# An antibody Fv against the mannitol-specific enzyme IIA component

## The target surface

The surface this binder covers on the bacterial mannitol-specific phosphotransferase enzyme IIA component is built mostly from helices and the loops beside them. It mixes charged, polar and hydrophobic side chains.

Target sequence: MSEILSRETIRLGLTATDKTDAITQCGSLLVAVGAVTQPYADAMFEREHQVPTYLGEGVAIPHGTNESREHIQRTCLGFLQFPGGVDWDGERVFVCIPIASRGEEHVEILGELAEVLMDPDAAAQLRTTTDPDDVLRLLGAFGKEN

Starting Fv: VH: QVQLVQSGAEVKKPGSSVKVSCKASGGFFLFSHISWVRQAPGQGLEWMGSIFPFNGKTNYAQKFQGRVTITADESTSTAYMELSSLRSEDTAVYYCARLIYDDNEHWGQGTLVTVSS VL: DIQMTQSPSSVSASVGDRVTITCRASQGVDYYLNWYQQKPGKAPKLLIYAAKVLQSGVPSRFSGSGSGTDFTLTISSLQPEDFATYYCQQLYKLATFGQGTKVEIK

Structure prediction before any mutation:
Amino acid sequence: MSEILSRETIRLGLTATDKTDAITQCGSLLVAVGAVTQPYADAMFEREHQVPTYLGEGVAIPHGTNESREHIQRTCLGFLQFPGGVDWDGERVFVCIPIASRGEEHVEILGELAEVLMDPDAAAQLRTTTDPDDVLRLLGAFGKEN
Amino acid sequence: QVQLVQSGAEVKKPGSSVKVSCKASGGFFLFSHISWVRQAPGQGLEWMGSIFPFNGKTNYAQKFQGRVTITADESTSTAYMELSSLRSEDTAVYYCARLIYDDNEHWGQGTLVTVSS
Amino acid sequence: DIQMTQSPSSVSASVGDRVTITCRASQGVDYYLNWYQQKPGKAPKLLIYAAKVLQSGVPSRFSGSGSGTDFTLTISSLQPEDFATYYCQQLYKLATFGQGTKVEIK
Repeated sequence: MSEILSRETIRLGLTATDKTDAITQCGSLLVAVGAVTQPYADAMFEREHQVPTYLGEGVAIPHGTNESREHIQRTCLGFLQFPGGVDWDGERVFVCIPIASRGEEHVEILGELAEVLMDPDAAAQLRTTTDPDDVLRLLGAFGKEN
Repeated sequence: QVQLVQSGAEVKKPGSSVKVSCKASGGFFLFSHISWVRQAPGQGLEWMGSIFPFNGKTNYAQKFQGRVTITADESTSTAYMELSSLRSEDTAVYYCARLIYDDNEHWGQGTLVTVSS
Repeated sequence: DIQMTQSPSSVSASVGDRVTITCRASQGVDYYLNWYQQKPGKAPKLLIYAAKVLQSGVPSRFSGSGSGTDFTLTISSLQPEDFATYYCQQLYKLATFGQGTKVEIK
């Protein structure tokens, strides 16, 4: 199984000035690792205005519009942690998990994320950890050894 | 293949309650935002409230606060809207609408609720 | 609740006409603005979200513009299937529909 979350896509201890900046950082990460091209990253702002991607437990899952799927090069998750929090329409977001997914993989990704985020202790650790290995362990369904 | 199937039409007396169901198929129910919208005969659309099943968070329009309860049952992929203390002005078609991650907004077929003495 | 005021309440137009519908919010709603089309006896259909983004499968003759408090839906060349009632909806705080604009054949 291809690795969709790796150390390459984990960034801890970040800061963002606002929601737009946080989504920009998410899109830039996915572009930088070659998972998407710029039109996908641009579409993430449009998608956020359709329905906010905040899930609860301080987590958002920024992703592009349906029309932008052609700009995904490979399935990929990022993990961007903002320990100081980011204002998200009156909520506070501490973790963004940007999603690039094609085909039927997106249903599996959402199911695995739901299982992890429904555990308040796991969600709290993701918001506060300084160790990327904790992220890989807690989100182990998306990664594989090395 | 995303579908929303609502329960059938109902005739109710003033002062009673109605509970309309909205069964979803396809997509991932927990991450679906489900809204309830009604339309009285010859009138415009009126948003009543919504639920996000993942965290159970509900929002209600001020007009319906205290009379409407929206719930979701993940095990059956079904959302419910219950409206209490019915009056004749509550006669309307009630729609559920669902927005799913990576898909279009989908609407149920509508449920006519008639309130008459 | 945020109030949404649509104008005009109705438009009488011919096939090929350019039709413009406006929507004003009682306070700023950023881009949190949808446009819907509804035909008699049918559920509403989403045309535009985020003020300007066409929903998949919607013809390019439909366009949306605006942000904040003032929004416009434009049909560049009206087609027979476009005779319907159109609603705006804000989603910035809760949700609120405008009163609707009926587009009918002249």

Numbering runs sequentially along each chain and follows no antibody scheme. Every structure and outcome here is computed, with no assay behind it. Each design makes one edit to the current lead and is judged against it. The first lead is the starting Fv, for which the prediction finds no dependable placement on the target.

## CDR-H1 and the light-chain framework

When heavy-chain F28M is modeled, the complex is essentially unaffected. The edit exchanges an aromatic ring in CDR-H1 for a flexible side chain that is also hydrophobic. Neither version settles on the target, so the tie says little about what this position prefers. Phe28 stays.

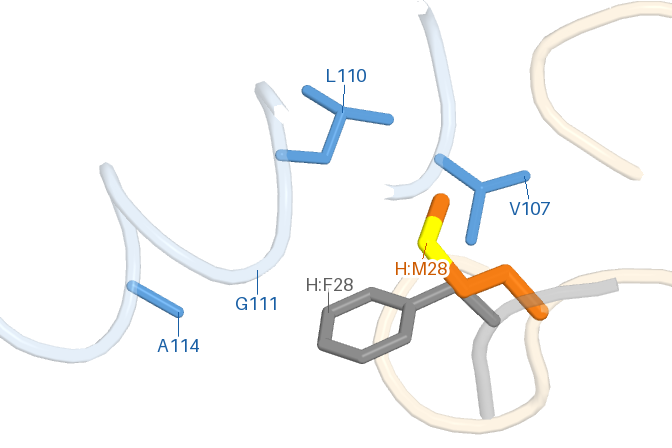
Heavy-chain F28M near target Val107, Leu110, Gly111 and Ala114, with the old side chain in gray, the new one in orange and target residues in blue. Dashes in these pictures mark polar contacts in a single prediction; the discussion ignores those that don't recur across predictions.

Heavy-chain L30V, in the same loop, is predicted to reduce affinity. Valine is shorter than leucine and branches closer to the backbone, which could alter the loop's shape. With the placement uncertain both before and after, no contact explains the loss, and Leu30 is retained.

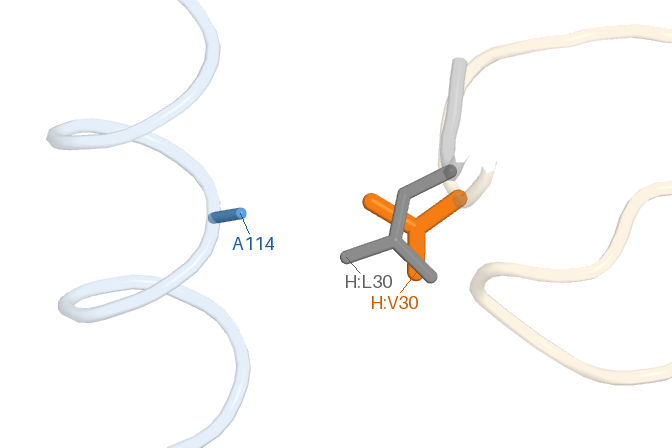
Heavy-chain L30V, shown with target Ala114.

Light-chain Y49R is expected to hinder binding. It replaces an aromatic framework residue just ahead of CDR-L2 with a long, positively charged one. The binder still lacks a reliable position, so the result cannot be traced to any target residue. The starting Fv remains the current lead.

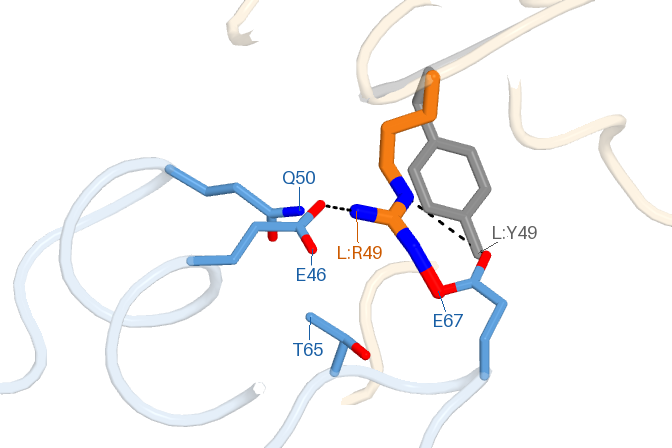
Light-chain Y49R near target Glu46, Gln50, Thr65 and Glu67, with the old binder laid onto the new pose.

## CDR-H3 and the light-chain tyrosines

With heavy-chain I100E, the binder is predicted to bind the target far more readily. This CDR-H3 edit turns a branched hydrophobic residue into an acidic one, and the Fv now takes up a defined position. Glu100 itself only grazes target Arg47. Their opposite charges may help, but so light a contact hardly accounts for so large a gain, and an effect on the loop's conformation is also plausible. This design becomes the current lead.

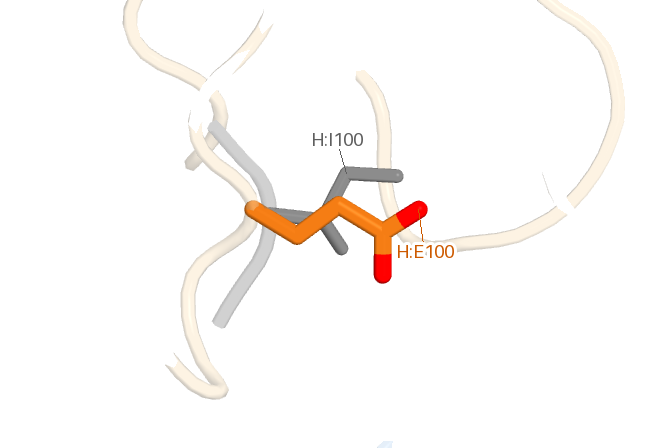
Heavy-chain I100E, with no target residue close enough to be drawn.

Relative to the current lead, light-chain Y49S makes a much poorer binder in the prediction. Tyr49 lies against target Gln50 and Thr65, and with serine in its place the whole placement becomes uncertain. Serine keeps a hydroxyl but has neither the reach nor the flat face of the ring. Since arginine also fared worse here, the likely requirement is aromatic packing, which neither length nor polarity alone supplies. Tyr49 is kept.

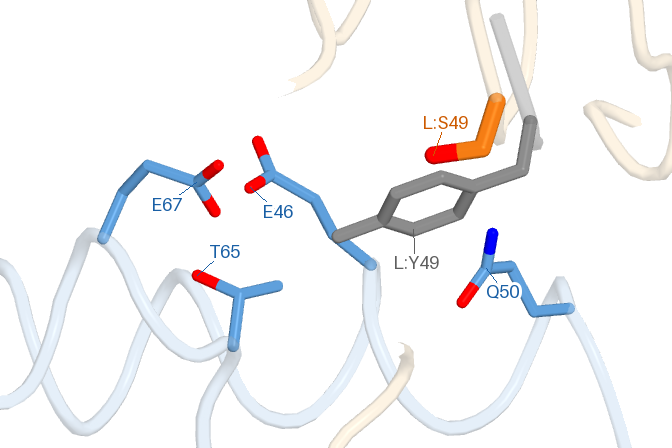
Light-chain Y49S, shown with target Glu46, Gln50, Thr65 and Glu67.

Light-chain Y32G, in CDR-L1, is a predicted setback. Tyr32 hydrogen-bonds to target Lys19 and rests against target His49, whereas glycine loses the bond and only brushes the histidine. Tyrosine appears to suit this spot because it offers both a polar tip and a packing surface. The edit removes them together and also loosens the backbone, so these effects cannot be separated. The current lead is unchanged.

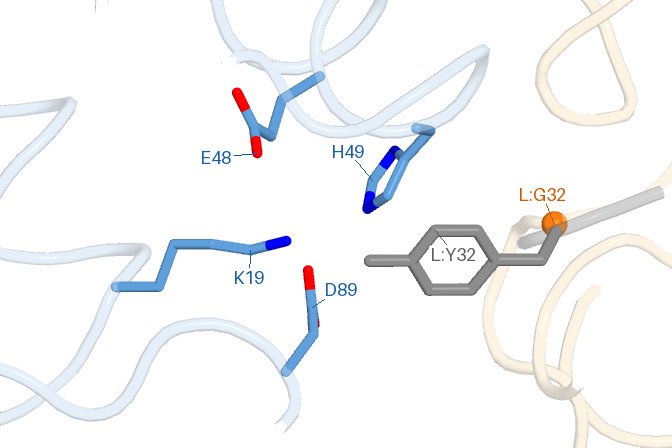
Light-chain Y32G, shown with target Lys19, Glu48, His49 and Asp89.

## Around target Val51 and Leu55

When heavy-chain H33F is modeled, the complex is destabilized. This CDR-H1 position packs against target Val51 whether it holds histidine or phenylalanine, so the contacts do not explain the difference. The smaller, polar imidazole may fit its surroundings better, even though its target neighbor is hydrophobic. His33 stays.

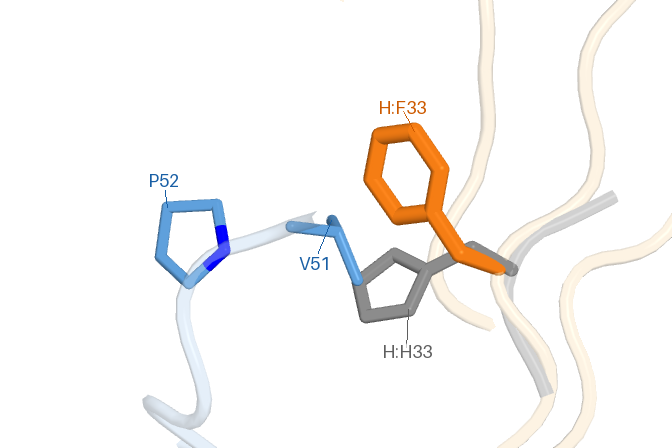
Heavy-chain H33F, shown with target Val51 and Pro52.

Heavy-chain N55S, in CDR-H2, is computed to enhance affinity. Asn55 forms a hydrogen bond to the backbone of target Leu55, while serine makes only marginal contact with that residue. The design therefore improves while giving up a hydrogen bond. One reading is that a smaller side chain lets the loop sit more comfortably, which outweighs the bond. Ser55 is carried into the current lead.

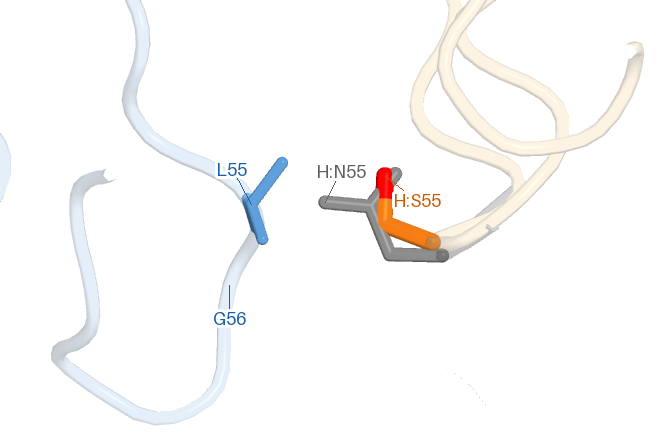
Heavy-chain N55S, shown with target Leu55 and Gly56.

At the same position, heavy-chain S55F is predicted to hinder binding severely. The light touch of serine on target Leu55 gives way to a complex with no trustworthy arrangement. A ring might seem a good partner for leucine, but serine ranks above both asparagine and phenylalanine, which suggests that room is limited or that the loop needs a small residue. Ser55 remains.

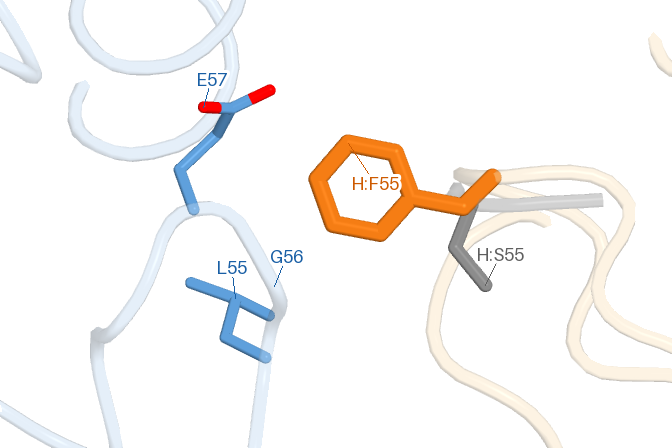
Heavy-chain S55F, shown with target Leu55, Gly56 and Glu57.

## The CDR-H3 and CDR-H1 loops

With heavy-chain D103E, the binder is expected to bind about as before. Asp103, in CDR-H3, hydrogen-bonds through its backbone to target Gln50, and it both packs against target Asn66 and bonds to that residue's backbone. The longer glutamate preserves all of this and also reaches target Thr65, while heavy-chain Asp102 gains a backbone hydrogen bond to target Asn66. The added contacts bring no clear benefit, so either acid seems to serve. The current lead keeps Asp103.

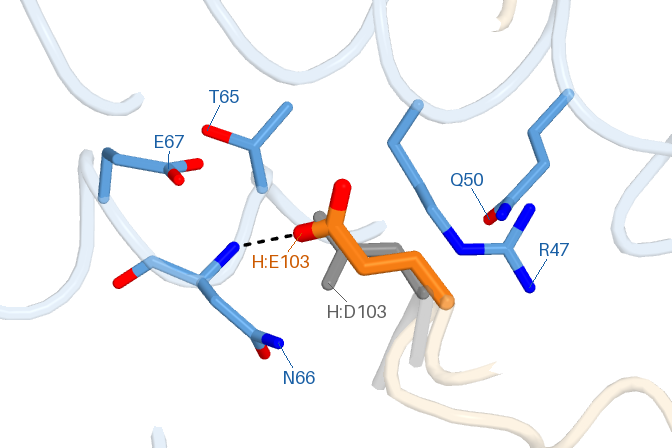
Heavy-chain D103E, shown with target Arg47, Gln50, Thr65, Asn66 and Glu67.

Compared with the current lead, heavy-chain G27V yields a far poorer predicted binder. Gly27, in CDR-H1, has no lasting contact with the target, yet with valine there the Fv no longer docks reliably. Glycine can adopt backbone angles that a branched residue cannot, so the likely cause is distortion of the loop. Gly27 is retained.

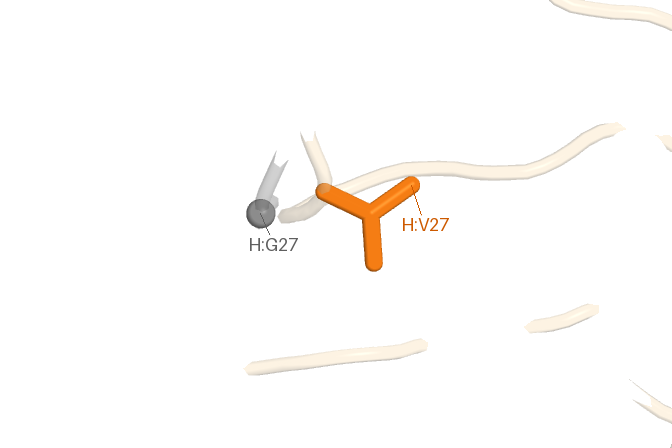
Heavy-chain G27V, with no target residue near enough to be shown.

Heavy-chain Y101F, in CDR-H3, is a predicted improvement. Both residues hydrogen-bond through the backbone to target Arg47 and His63, and both rings nestle among target Ile61, His63, Ile99, His106 and Leu110. Only the hydroxyl is removed. That pocket is largely hydrophobic, so phenylalanine probably avoids the cost of burying a polar group. Light-chain Tyr32 also picks up a hydrogen bond to target Asp89 in this model, which may contribute. The design becomes the current lead.

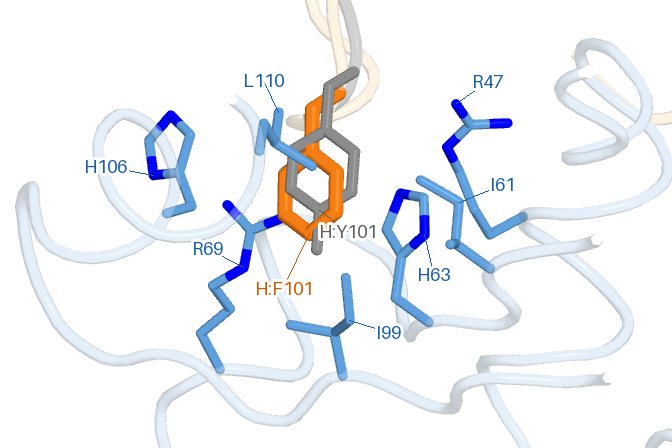
Heavy-chain Y101F, shown with target Arg47, Ile61, His63, Arg69, Ile99, His106 and Leu110.

When heavy-chain F31R is modeled, the complex is strongly destabilized. Phe31, in CDR-H1, covers target Leu55, Leu110 and Ala114, and the arginine variant has no well-defined placement. These target side chains are all nonpolar and offer nothing to compensate a charge, which probably explains why a ring suits them so much better. Phe31 stays.

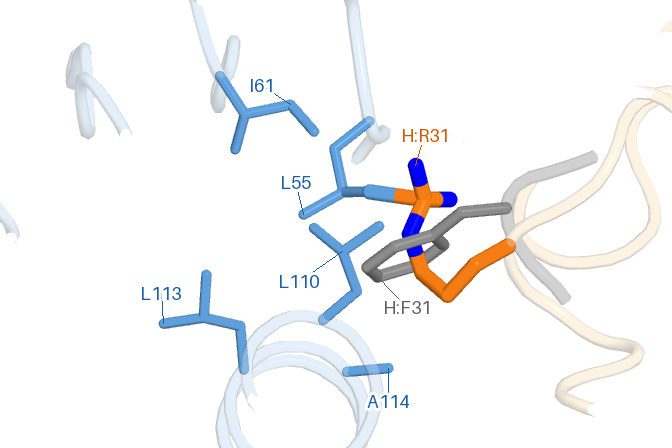
Heavy-chain F31R, shown with target Leu55, Ile61, Leu110, Leu113 and Ala114.

## CDR-L3

Light-chain L91A is predicted to enhance affinity. Leu91 only skims target Gln50, and alanine has no persistent contact with the target. No new interaction accounts for the gain. Trimming the side chain may relieve crowding near the polar glutamine or among the binder's own loops. Ala91 is carried forward.

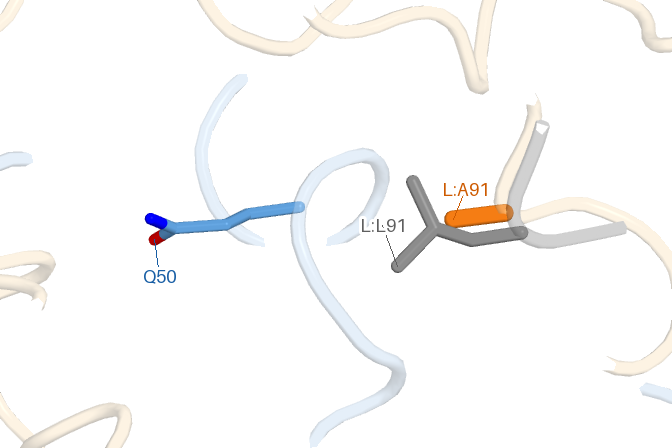
Light-chain L91A, shown with target Gln50.

## The assembled interface

The best design overall combines heavy-chain I100E/N55S/Y101F with light-chain L91A. It is predicted to bind far better than the starting Fv, and its interface is modeled with confidence.

Final Fv: VH: QVQLVQSGAEVKKPGSSVKVSCKASGGFFLFSHISWVRQAPGQGLEWMGSIFPFSGKTNYAQKFQGRVTITADESTSTAYMELSSLRSEDTAVYYCARLEFDDNEHWGQGTLVTVSS VL: DIQMTQSPSSVSASVGDRVTITCRASQGVDYYLNWYQQKPGKAPKLLIYAAKVLQSGVPSRFSGSGSGTDFTLTISSLQPEDFATYYCQQAYKLATFGQGTKVEIK

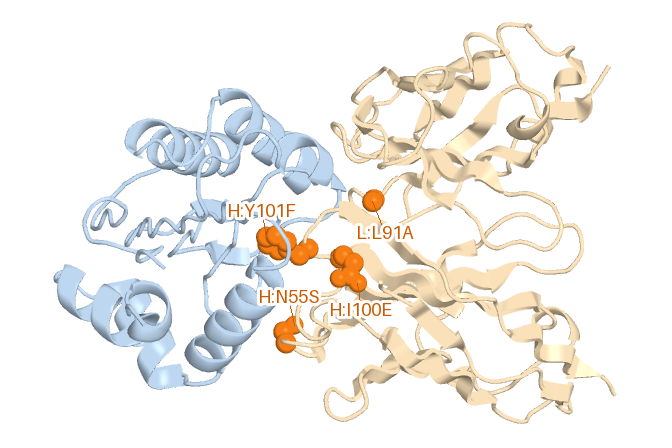
The final complex, with the target in pale blue, the binder in pale orange and the side chains that differ from the start as orange spheres.

## What this target wants

The predictions favor aromatic rings on the target's hydrophobic surface. Heavy-chain Phe101 fills the pocket formed by target Ile61, His63, Ile99, His106 and Leu110, where a ring without a hydroxyl is preferred. Heavy-chain Phe31 covers target Leu55, Leu110 and Ala114. Around it, heavy-chain Phe28 lies on target Leu110, Gly111 and Ala114, Phe52 on target Leu55, and Phe54 on target Ala114, Leu117 and Met118. The case for these three rests on modeled contacts, since Phe52 and Phe54 are never edited and Phe28 is tested only before the binder has a settled position.

On the more polar side, the predictions favor tyrosines at light-chain 32, against target Lys19 and His49, and at light-chain 49, against target Gln50. Either acid works at heavy-chain 103, beside target Gln50 and Asn66, and histidine is preferred to phenylalanine at heavy-chain 33, over target Val51.

Positions with little or no target contact matter too. The predictions favor glutamate at heavy-chain 100 and small residues at heavy-chain 27 (glycine), heavy-chain 55 (serine) and light-chain 91 (alanine). They argue against adding bulk at those small positions, placing arginine on the hydrophobic patch, or removing the rings of light-chain Tyr32 and Tyr49. Extra contacts alone are a poor guide here, because one design adds them with no predicted benefit and others improve while shedding them.